The binder covers a largely hydrophobic patch on a bacterial DsrE family protein, where phenylalanine, leucine and methionine side chains project from neighbouring helices and polar residues line the rim. It is a 64-residue minibinder that meets this surface with its second and third helices. Nothing here is measured: every structure and outcome is a computed prediction.

The target sequence is: MDETKKYLYLVTHGVESPERSASPFFLATTAALMDHESTMVFTATASGLLKKGVAETIRMKTGGDGATLDFFINQAREAGVRFYVCAPSLDLVGCTVEDLIEIDGVVGGTALNEMAGEADVVISF

The starting binder is: QEFPGSSPAEIAEEARRLLRESKMPKEFADIFVEVFEYQLRRGASLETMQRLARIALPFIEAFN

In silico complex, binder last:
């Protein structure tokens, strides 16, 4: 009997590494489609990916004209992936929660450590 | 494109074909196929398989 697991995806790269941005959303999406609890936490510069208007400008080079990052974000959200942003990440990129697309919350270091400690699988990007 | 099957098995078969014929990176396509097979194996409902298809189809189209 398969059991529900808690997947935690740590995203550490932002707009400065656009070629790395889609994979965490894709993997988080598929974990959610397997009916696992799928959570993404955006740390370091990664919160910049969630700033309104940004994901639409990041084109994936994995086929034809490619999709933009906002497609991957929307599919993850539709699959039930939850998005959290680390407060220090917001400070680092110079934005506030109001500058971001809809997210599930902001976490500090204590909360992130607790999330990681409760997770069955932690994958860092 | 809509998946025409009316059973979980038919939906999984059509999804497998479309994912493997797509221009999606093979790693992504293979992972998606495994998700359909995983859910089929555990006896997922028709509604669950239709939800999987609804999420998978836009990925297939995005890479064409």
């Amino acid at each position: 009997m398969d059991e529900t697991k808690k997947y935690l995806y740590l995203v550490t790269h932002g707009v400065e590494s656009p070629e790395r941005s889609a994979s965490p959303f894709f993997l988080a999406t598929t974990a959610a489609l397997m009916d696992h609890e799928s959570t993404m936490v955006f740390t370091a510069t990664a919160s910049g990916l969630l700033k309104k208007g940004v994901a639409e400008t990041i084109r994936m080079k994995t086929g034809g004209d490619g999709a933009t990052l906002d497609f991957f974000i929307n599919q993850a959200r539709e699959a039930g992936v939850r998005f959290y942003v680390c407060a220090p990440s917001l400070d680092l990129v110079g934005c506030t929660v109001e500058d971001l697309i809809e997210i599930d919350g902001v976490v500090g270091g204590t909360a992130l450590n607790e999330m990681a400690g409760e997770a069955d699988v932690v994958i860092s990007f | 494109q809509e998946f025409p099957g009316s059973s979980p098995a038919e939906i999984a078969e059509e999804a497998r074909r479309l994912l493997r014929e797509s221009k999606m990176p093979k790693e992504f396509a293979d992972i998606f196929v495994e998700v359909f097979e995983y859910q089929l194996r555990r006896g997922a409902s028709l509604e669950t398989m239709q939800r999987l298809a609804r999420i998978a189809l836009p990925f297939i189209e995005a890479f064409n």

Each candidate carries mutations in the template, meaning the best design so far, and is compared with it.

How would you characterise the effect of serine in place of Gln1 together with phenylalanine in place of Ile55? It is strongly favourable: predicted binding improves greatly. Position 1 makes no lasting contact with either side chain. On the third helix, Ile55 lies against the target's Leu33, Glu78 and Ala79, with a backbone hydrogen bond to Gln75, whereas Phe55 rests against all four. The binder's Arg51 loses its hydrogen bond to the backbone of target Ala79. The broad ring probably fills this site better, although the mutations are not tested separately. Both enter the template.

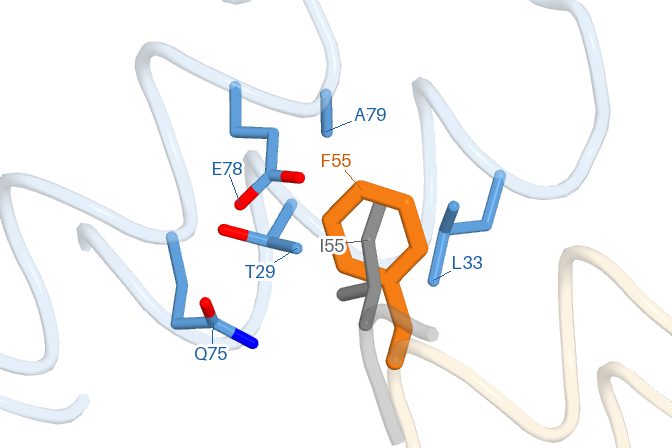
Phenylalanine in place of Ile55 near target Leu33, Gln75, Glu78 and Ala79, with the old side chain gray, the new one orange and target residues blue. Dashes in these pictures mark polar contacts in a single prediction; the text counts only contacts that most of the models share.

Should you prioritize a candidate with glutamate in place of Lys23 and tryptophan in place of Phe55? No, predicted binding falls steeply. Lys23, in a loop, only grazes the target's Thr62, and glutamate makes no lasting contact. Trp55 keeps target Leu33 and Gln75 but loses Glu78 and Ala79, and the binder's Val35 parts from target Met34. The double ring may be too bulky to seat properly, though the charge reversal could also contribute. The template stands.

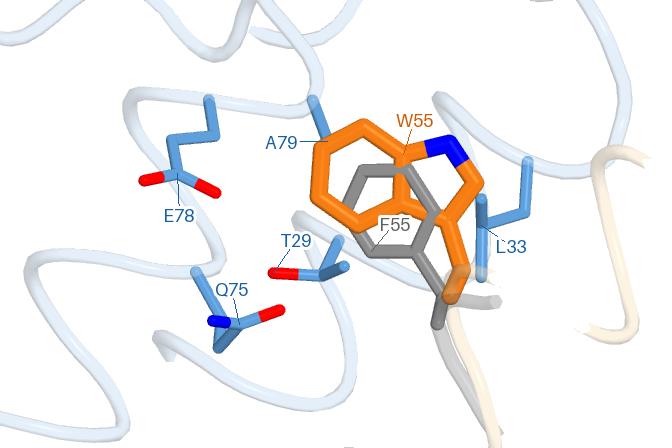
Tryptophan in place of Phe55, with target Leu33, Gln75, Glu78 and Ala79.

Does valine in place of Leu52, with tyrosine in place of Phe59, compromise recognition of the target? No, predicted recognition is essentially unaffected. On the third helix, the shorter Val52 only brushes target Leu33, while Tyr59 keeps the same partners as phenylalanine: Phe26, Phe71, Phe72 and Gln75. The binder's Arg51 regains its hydrogen bond, and its Phe63 reaches target Ala67. Keeping a ring at 59 seems to preserve the fit. Neither mutation is adopted.

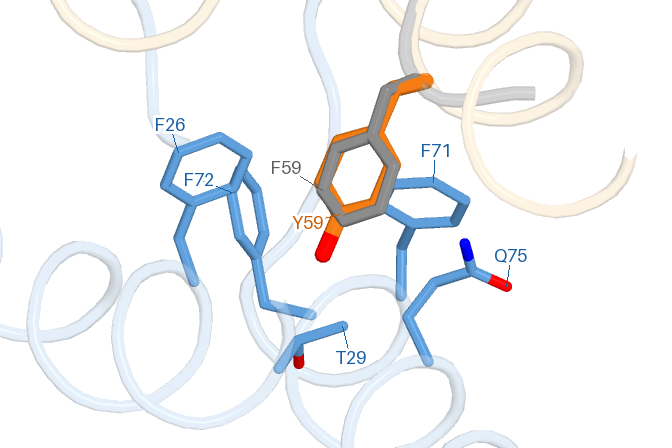
Tyrosine in place of Phe59, with target Phe26, Phe71, Phe72 and Gln75.

What is the likely effect of methionine in place of Phe63? Likely no real change in predicted binding. At the end of the third helix, Phe63 touches the target's Thr62 and Phe72, and methionine retains only Phe72. A flexible hydrophobic side chain apparently serves as well as a ring here. The template keeps Phe63.

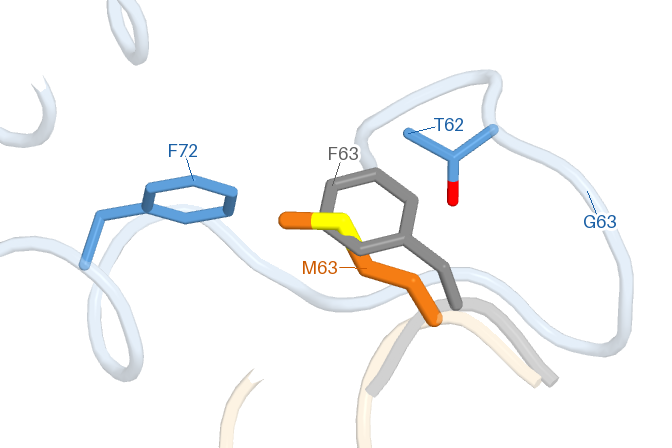
Methionine in place of Phe63, with target Thr62, Gly63 and Phe72.

Is it true that a candidate with tyrosine in place of Phe28 and leucine in place of Phe55 binds about as well as the template? No, it is predicted to bind far worse. On the second helix, Tyr28 stays against target Phe26 and Phe72, and exchanges a packing contact with Ser23 for a hydrogen bond. Leu55 holds target Leu33 and Glu78 but gives up Gln75 and Ala79. Poorer filling at 55 is a plausible cause, but a cost from the new hydroxyl at 28 cannot be excluded. Both mutations are dropped.

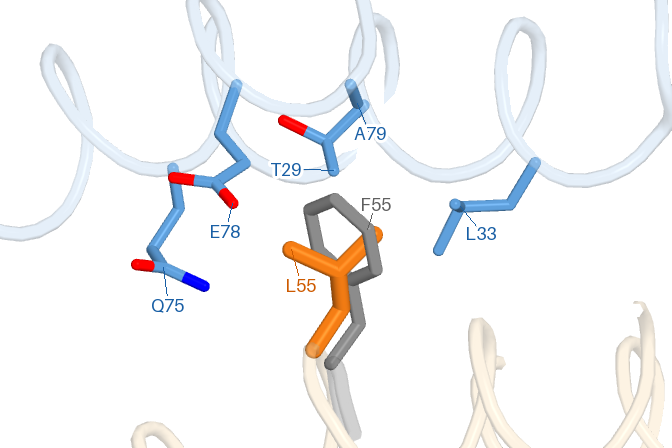
Leucine in place of Phe55, with target Leu33, Gln75, Glu78 and Ala79.

What does tryptophan in place of Phe28 do to the interaction? It tightens it in the prediction. Trp28 keeps the target's Ser23, Phe26 and Phe72 and extends to Ala22, while the binder's Phe59 picks up target Thr29. This lone mutation earns the credit, probably because the larger ring buries more surface beside the target's aromatic residues. Trp28 joins the template.

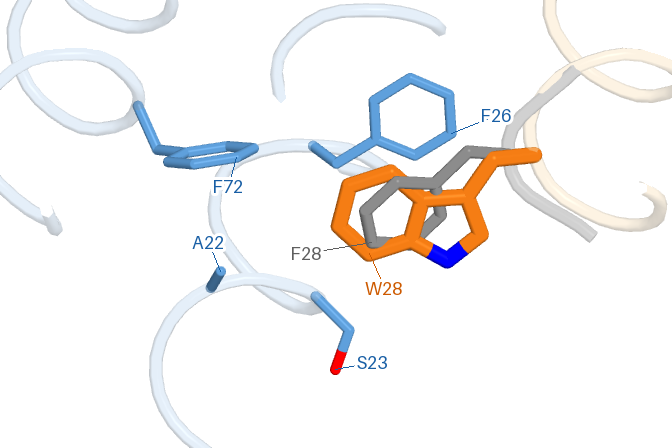
Tryptophan in place of Phe28, with target Ala22, Ser23, Phe26 and Phe72.

How would you characterise tyrosine in place of Phe55 combined with arginine in place of Phe63? It is very unfavourable: predicted binding suffers badly. The candidate cannot be placed reliably on the target, so there are no new contacts to interpret. In the template, Phe55 lies by target Leu33 and Ala79, and Phe63 by Thr62 and Phe72. Adding a hydroxyl at one site or a charge at the other could disrupt this nonpolar packing, but the blame cannot be divided. The template is unchanged.

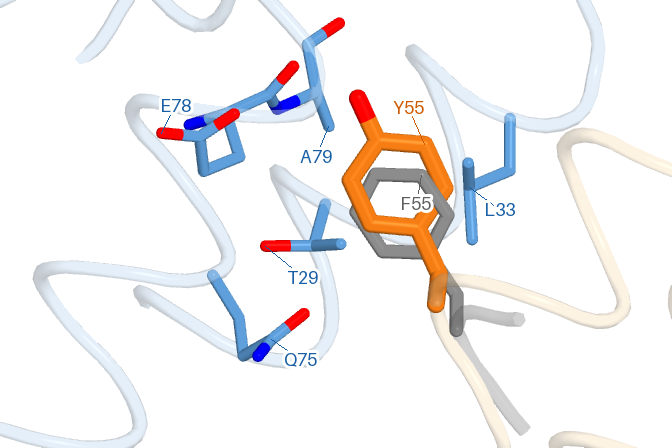
Tyrosine in place of Phe55, with target Thr29, Leu33, Gln75, Glu78 and Ala79.

Does a candidate with asparagine in place of Phe55 and glutamate in place of Ala62 deserve priority? No, predicted binding falls. Asn55 touches only target Leu33, losing Gln75, Glu78 and Ala79. Glu62, late in the third helix, keeps alanine's contact with target Phe71 and adds Ala67, and the binder's Arg51 forms a salt bridge with target Asp35. These additions apparently cannot offset a small polar side chain at 55, although Glu62 may carry its own cost. Neither is kept.

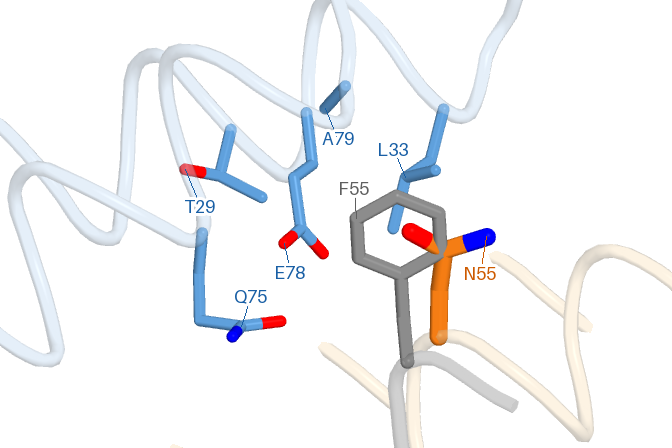
Asparagine in place of Phe55, with target Leu33, Gln75, Glu78 and Ala79.

Is recognition compromised by leucine in place of Ser6 and arginine in place of Pro58? No, predicted recognition improves. Loop position 6 stays clear of the target. Pro58 touches only target Phe71, while Arg58 keeps that contact and adds a hydrogen bond to Gln75 and a salt bridge with Glu78. The binder's Phe55 loses its backbone hydrogen bond to Gln75. The gain could come from the new polar contacts, from removing a proline that strains the third helix, or indirectly from Leu6. Both mutations enter the template.

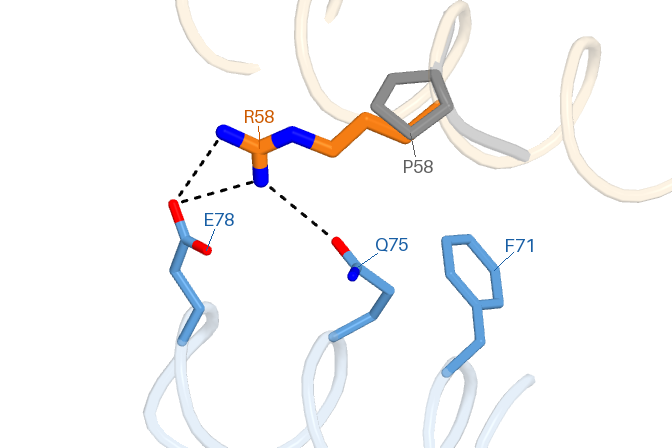
Arginine in place of Pro58, with target Phe71, Gln75 and Glu78.

What is likely to follow from leucine in place of Arg58? Likely no real change in predicted binding. Leucine still rests on target Phe71 but can form neither the hydrogen bond to Gln75 nor the salt bridge with Glu78. Those bonds therefore look dispensable. What arginine and leucine share, a long side chain and a backbone better suited to a helix than proline's, may matter more. Arg58 stays.

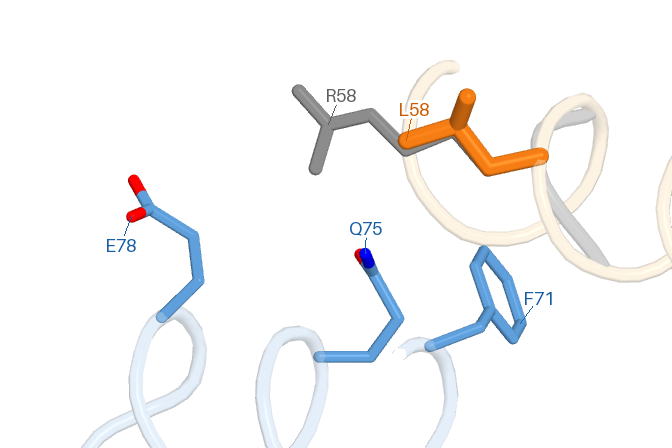
Leucine in place of Arg58, with target Phe71, Gln75 and Glu78.

True or false: with alanine in place of Pro4 and leucine in place of Phe32, the candidate and the template bind about equally? True, according to the prediction. Loop position 4 has no lasting contact before or after. On the second helix, Leu32 keeps target Phe26 but loses Leu33, while the binder's Phe55 gains target Thr29. Other binder residues cover Leu33, which may explain the tolerance. The template stands.

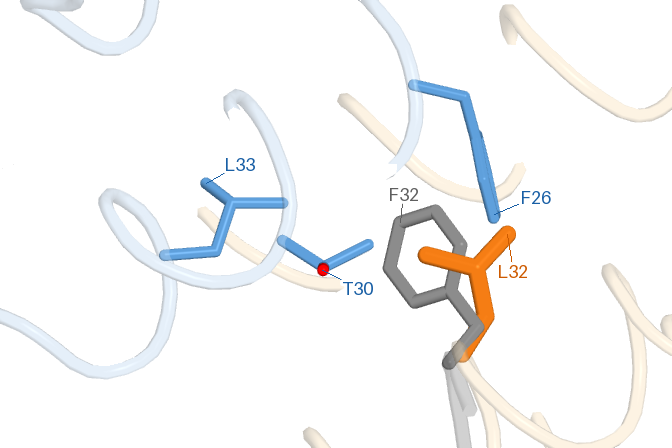
Leucine in place of Phe32, with target Phe26, Thr30 and Leu33.

What does aspartate in place of Asn64 do to the interaction? Nothing notable: the predicted interaction holds. The terminal asparagine has no stable partner, and aspartate only skims the target's Lys61. The binder's Arg51 bonds to the backbone of target Ala79 again. A glancing approach between exposed opposite charges is probably worth little, and Asn64 is retained.

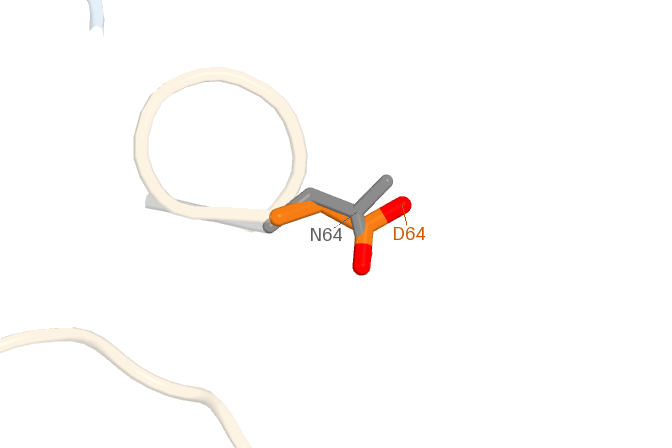
Aspartate in place of Asn64, with no target residue near enough to draw.

How would you describe the effect of arginine in place of the binder's Lys26? It is neutral: predicted binding is unaltered. Although this position is on the second helix, neither side chain engages the target, and the positive charge is conserved. The template keeps lysine.

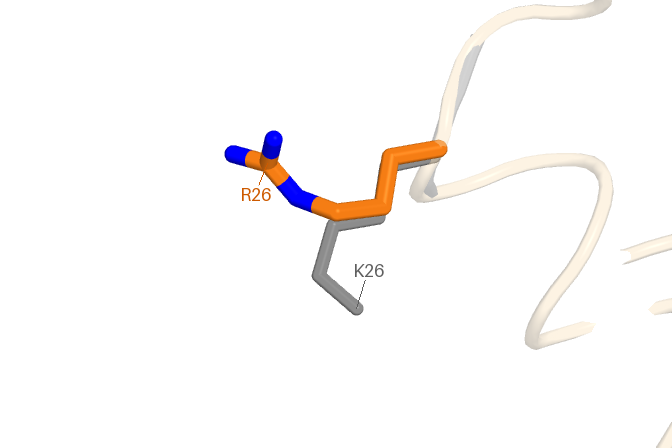
Arginine in place of Lys26, with no target residue close enough to show.

Should you prioritize leucine in place of Val35? No, predicted binding falls. In the middle of the second helix, leucine touches the same target residues as valine: Thr30, Leu33 and Met34. Its neighbours suffer, however, as the binder's Trp28 loses target Ser23, Ile31 loses Leu27 and Phe32 loses Leu33, even though Arg51 regains its bond to Ala79. The longer side chain may prop the helix away from the surface. Val35 stays.

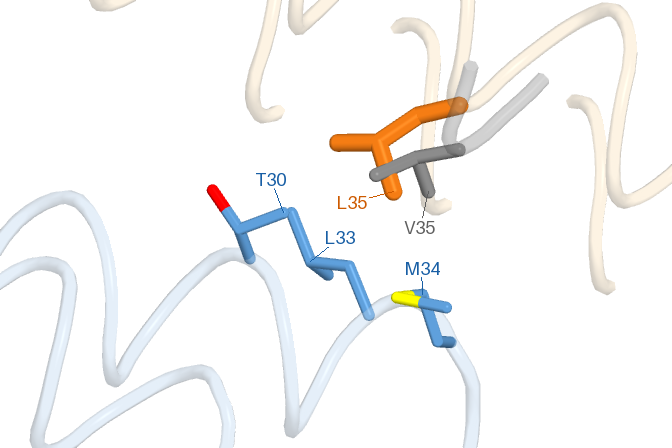
Leucine in place of Val35, with target Thr30, Leu33 and Met34.

Do leucine in place of Ala12 and aspartate in place of Asn64 compromise recognition? No, predicted recognition is about the same. Position 12, on the first helix, is away from the interface, and this time Asp64 makes no lasting contact either. The binder's Phe55 gains target Thr29 without evident benefit. Neither mutation is carried forward.

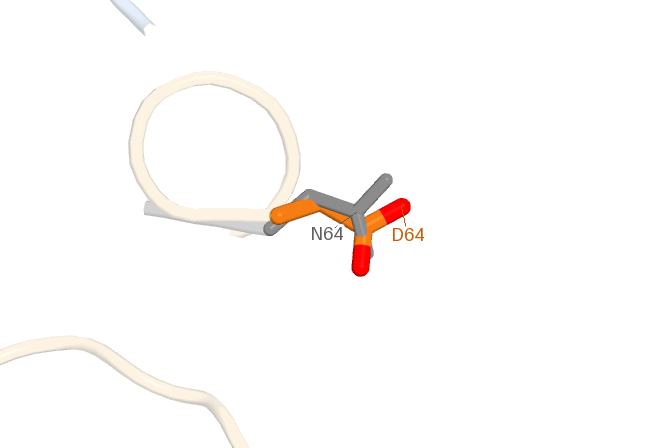
Aspartate in place of Asn64, with no target residue within drawing range.

What is the likely effect of leucine in place of Phe32 on its own? Likely no real change in predicted binding. Leu32 again keeps target Phe26 and loses Leu33. The binder's Ile31 slips off target Leu27, and Arg51 bonds to the backbone of Ala79. With the mutation isolated, the ring at 32 appears unnecessary, but leucine offers no advantage and is not adopted.

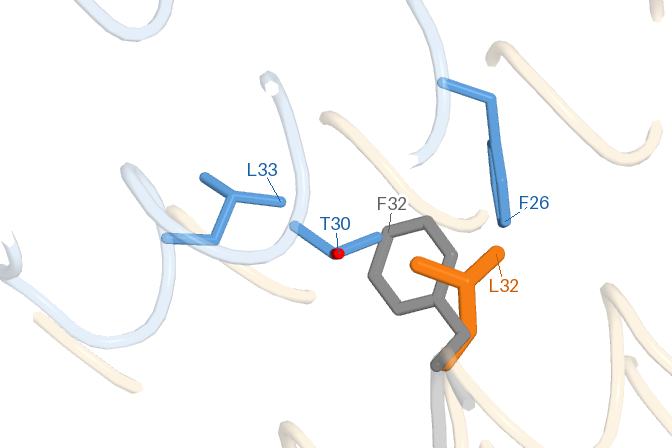
Leucine in place of Phe32, beside target Phe26, Thr30 and Leu33.

Is it true that arginine in place of Glu14, with leucine in place of Phe32, leaves binding about equal to the template's? Yes, the two are predicted to bind similarly. The charge reversal on the first helix involves no target contact. Leu32 retains only target Phe26, and the binder's Ile31 loses Leu27, while Phe55 gains Thr29 and Arg51 bonds to Ala79. Such small shifts seem to cancel or to matter little. The template stands.

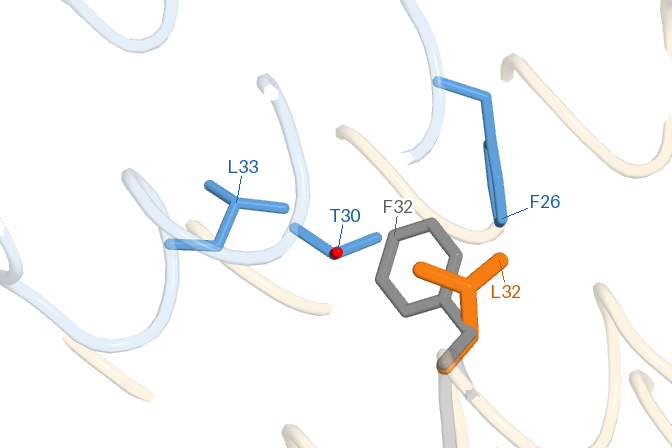
Leucine in place of Phe32, shown near target Phe26, Thr30 and Leu33.

What do leucine in place of Ala12 and leucine in place of Phe32 do to the interaction? Nothing notable: it is predicted to hold. Leu12 remains out of reach of the target. Leu32 keeps target Phe26 and gives up Leu33, and the binder's Ile31 again loses Leu27. This matches the behaviour of Leu32 alone, so position 12 appears to add nothing. Neither mutation is kept.

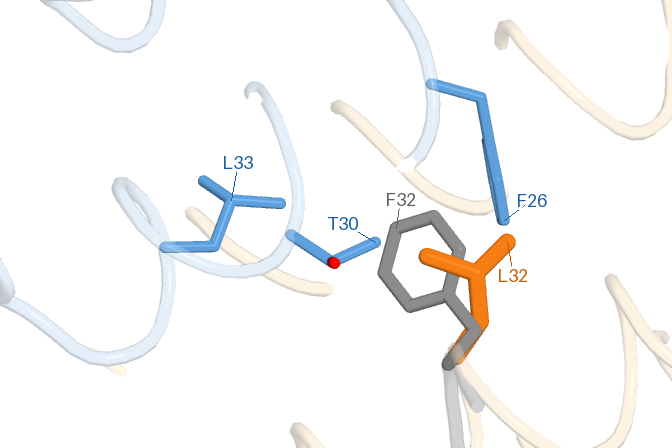
Leucine in place of Phe32, with the target's Phe26, Thr30 and Leu33 alongside.

The best design overall carries Ser1, Leu6, Trp28, Phe55 and Arg58. It is predicted to bind far better than the starting binder, with a confidently modelled interface.

Its sequence is: SEFPGLSPAEIAEEARRLLRESKMPKEWADIFVEVFEYQLRRGASLETMQRLARFALRFIEAFN

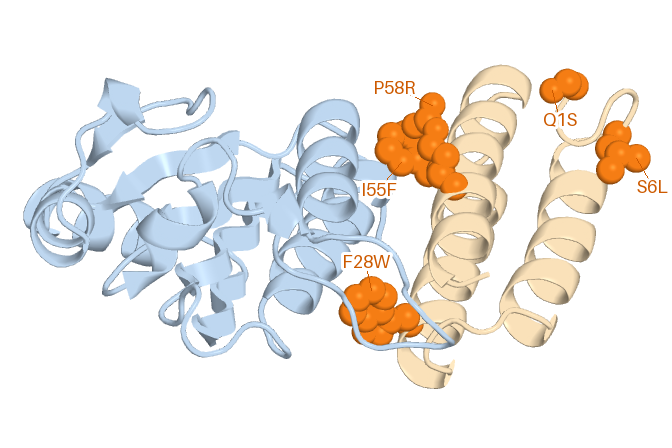
The whole final complex, with the target pale blue, the binder pale orange and the side chains that differ from the start as orange spheres.

For this target, the predictions favor hydrophobic side chains sized to their sites. They favor tryptophan at binder position 28, against target Ala22, Ser23, Phe26 and Phe72, and compact valine over leucine at 35, against Thr30, Leu33 and Met34. At 55 they favor phenylalanine, between target Leu33 and Ala79. Every candidate replacing it with a larger, smaller or more polar residue fares worse, though each also carries a second mutation. At 58, beside target Phe71, arginine and leucine serve about equally, and proline is probably best avoided.

Position 59 sits among the target's phenylalanines and seems to accept phenylalanine or tyrosine. Position 32 accepts phenylalanine or leucine, and 63 accepts phenylalanine or methionine, with arginine there suspect. The binder's Ile31 and Tyr38 extend the packing, and its Gln39 and Arg42 pair with target Asp35, but their importance is untested. Mutations on the first helix or at the last residue bring no predicted gain, and an extra polar contact at the rim appears to be a poor trade for a well-filled hydrophobic site.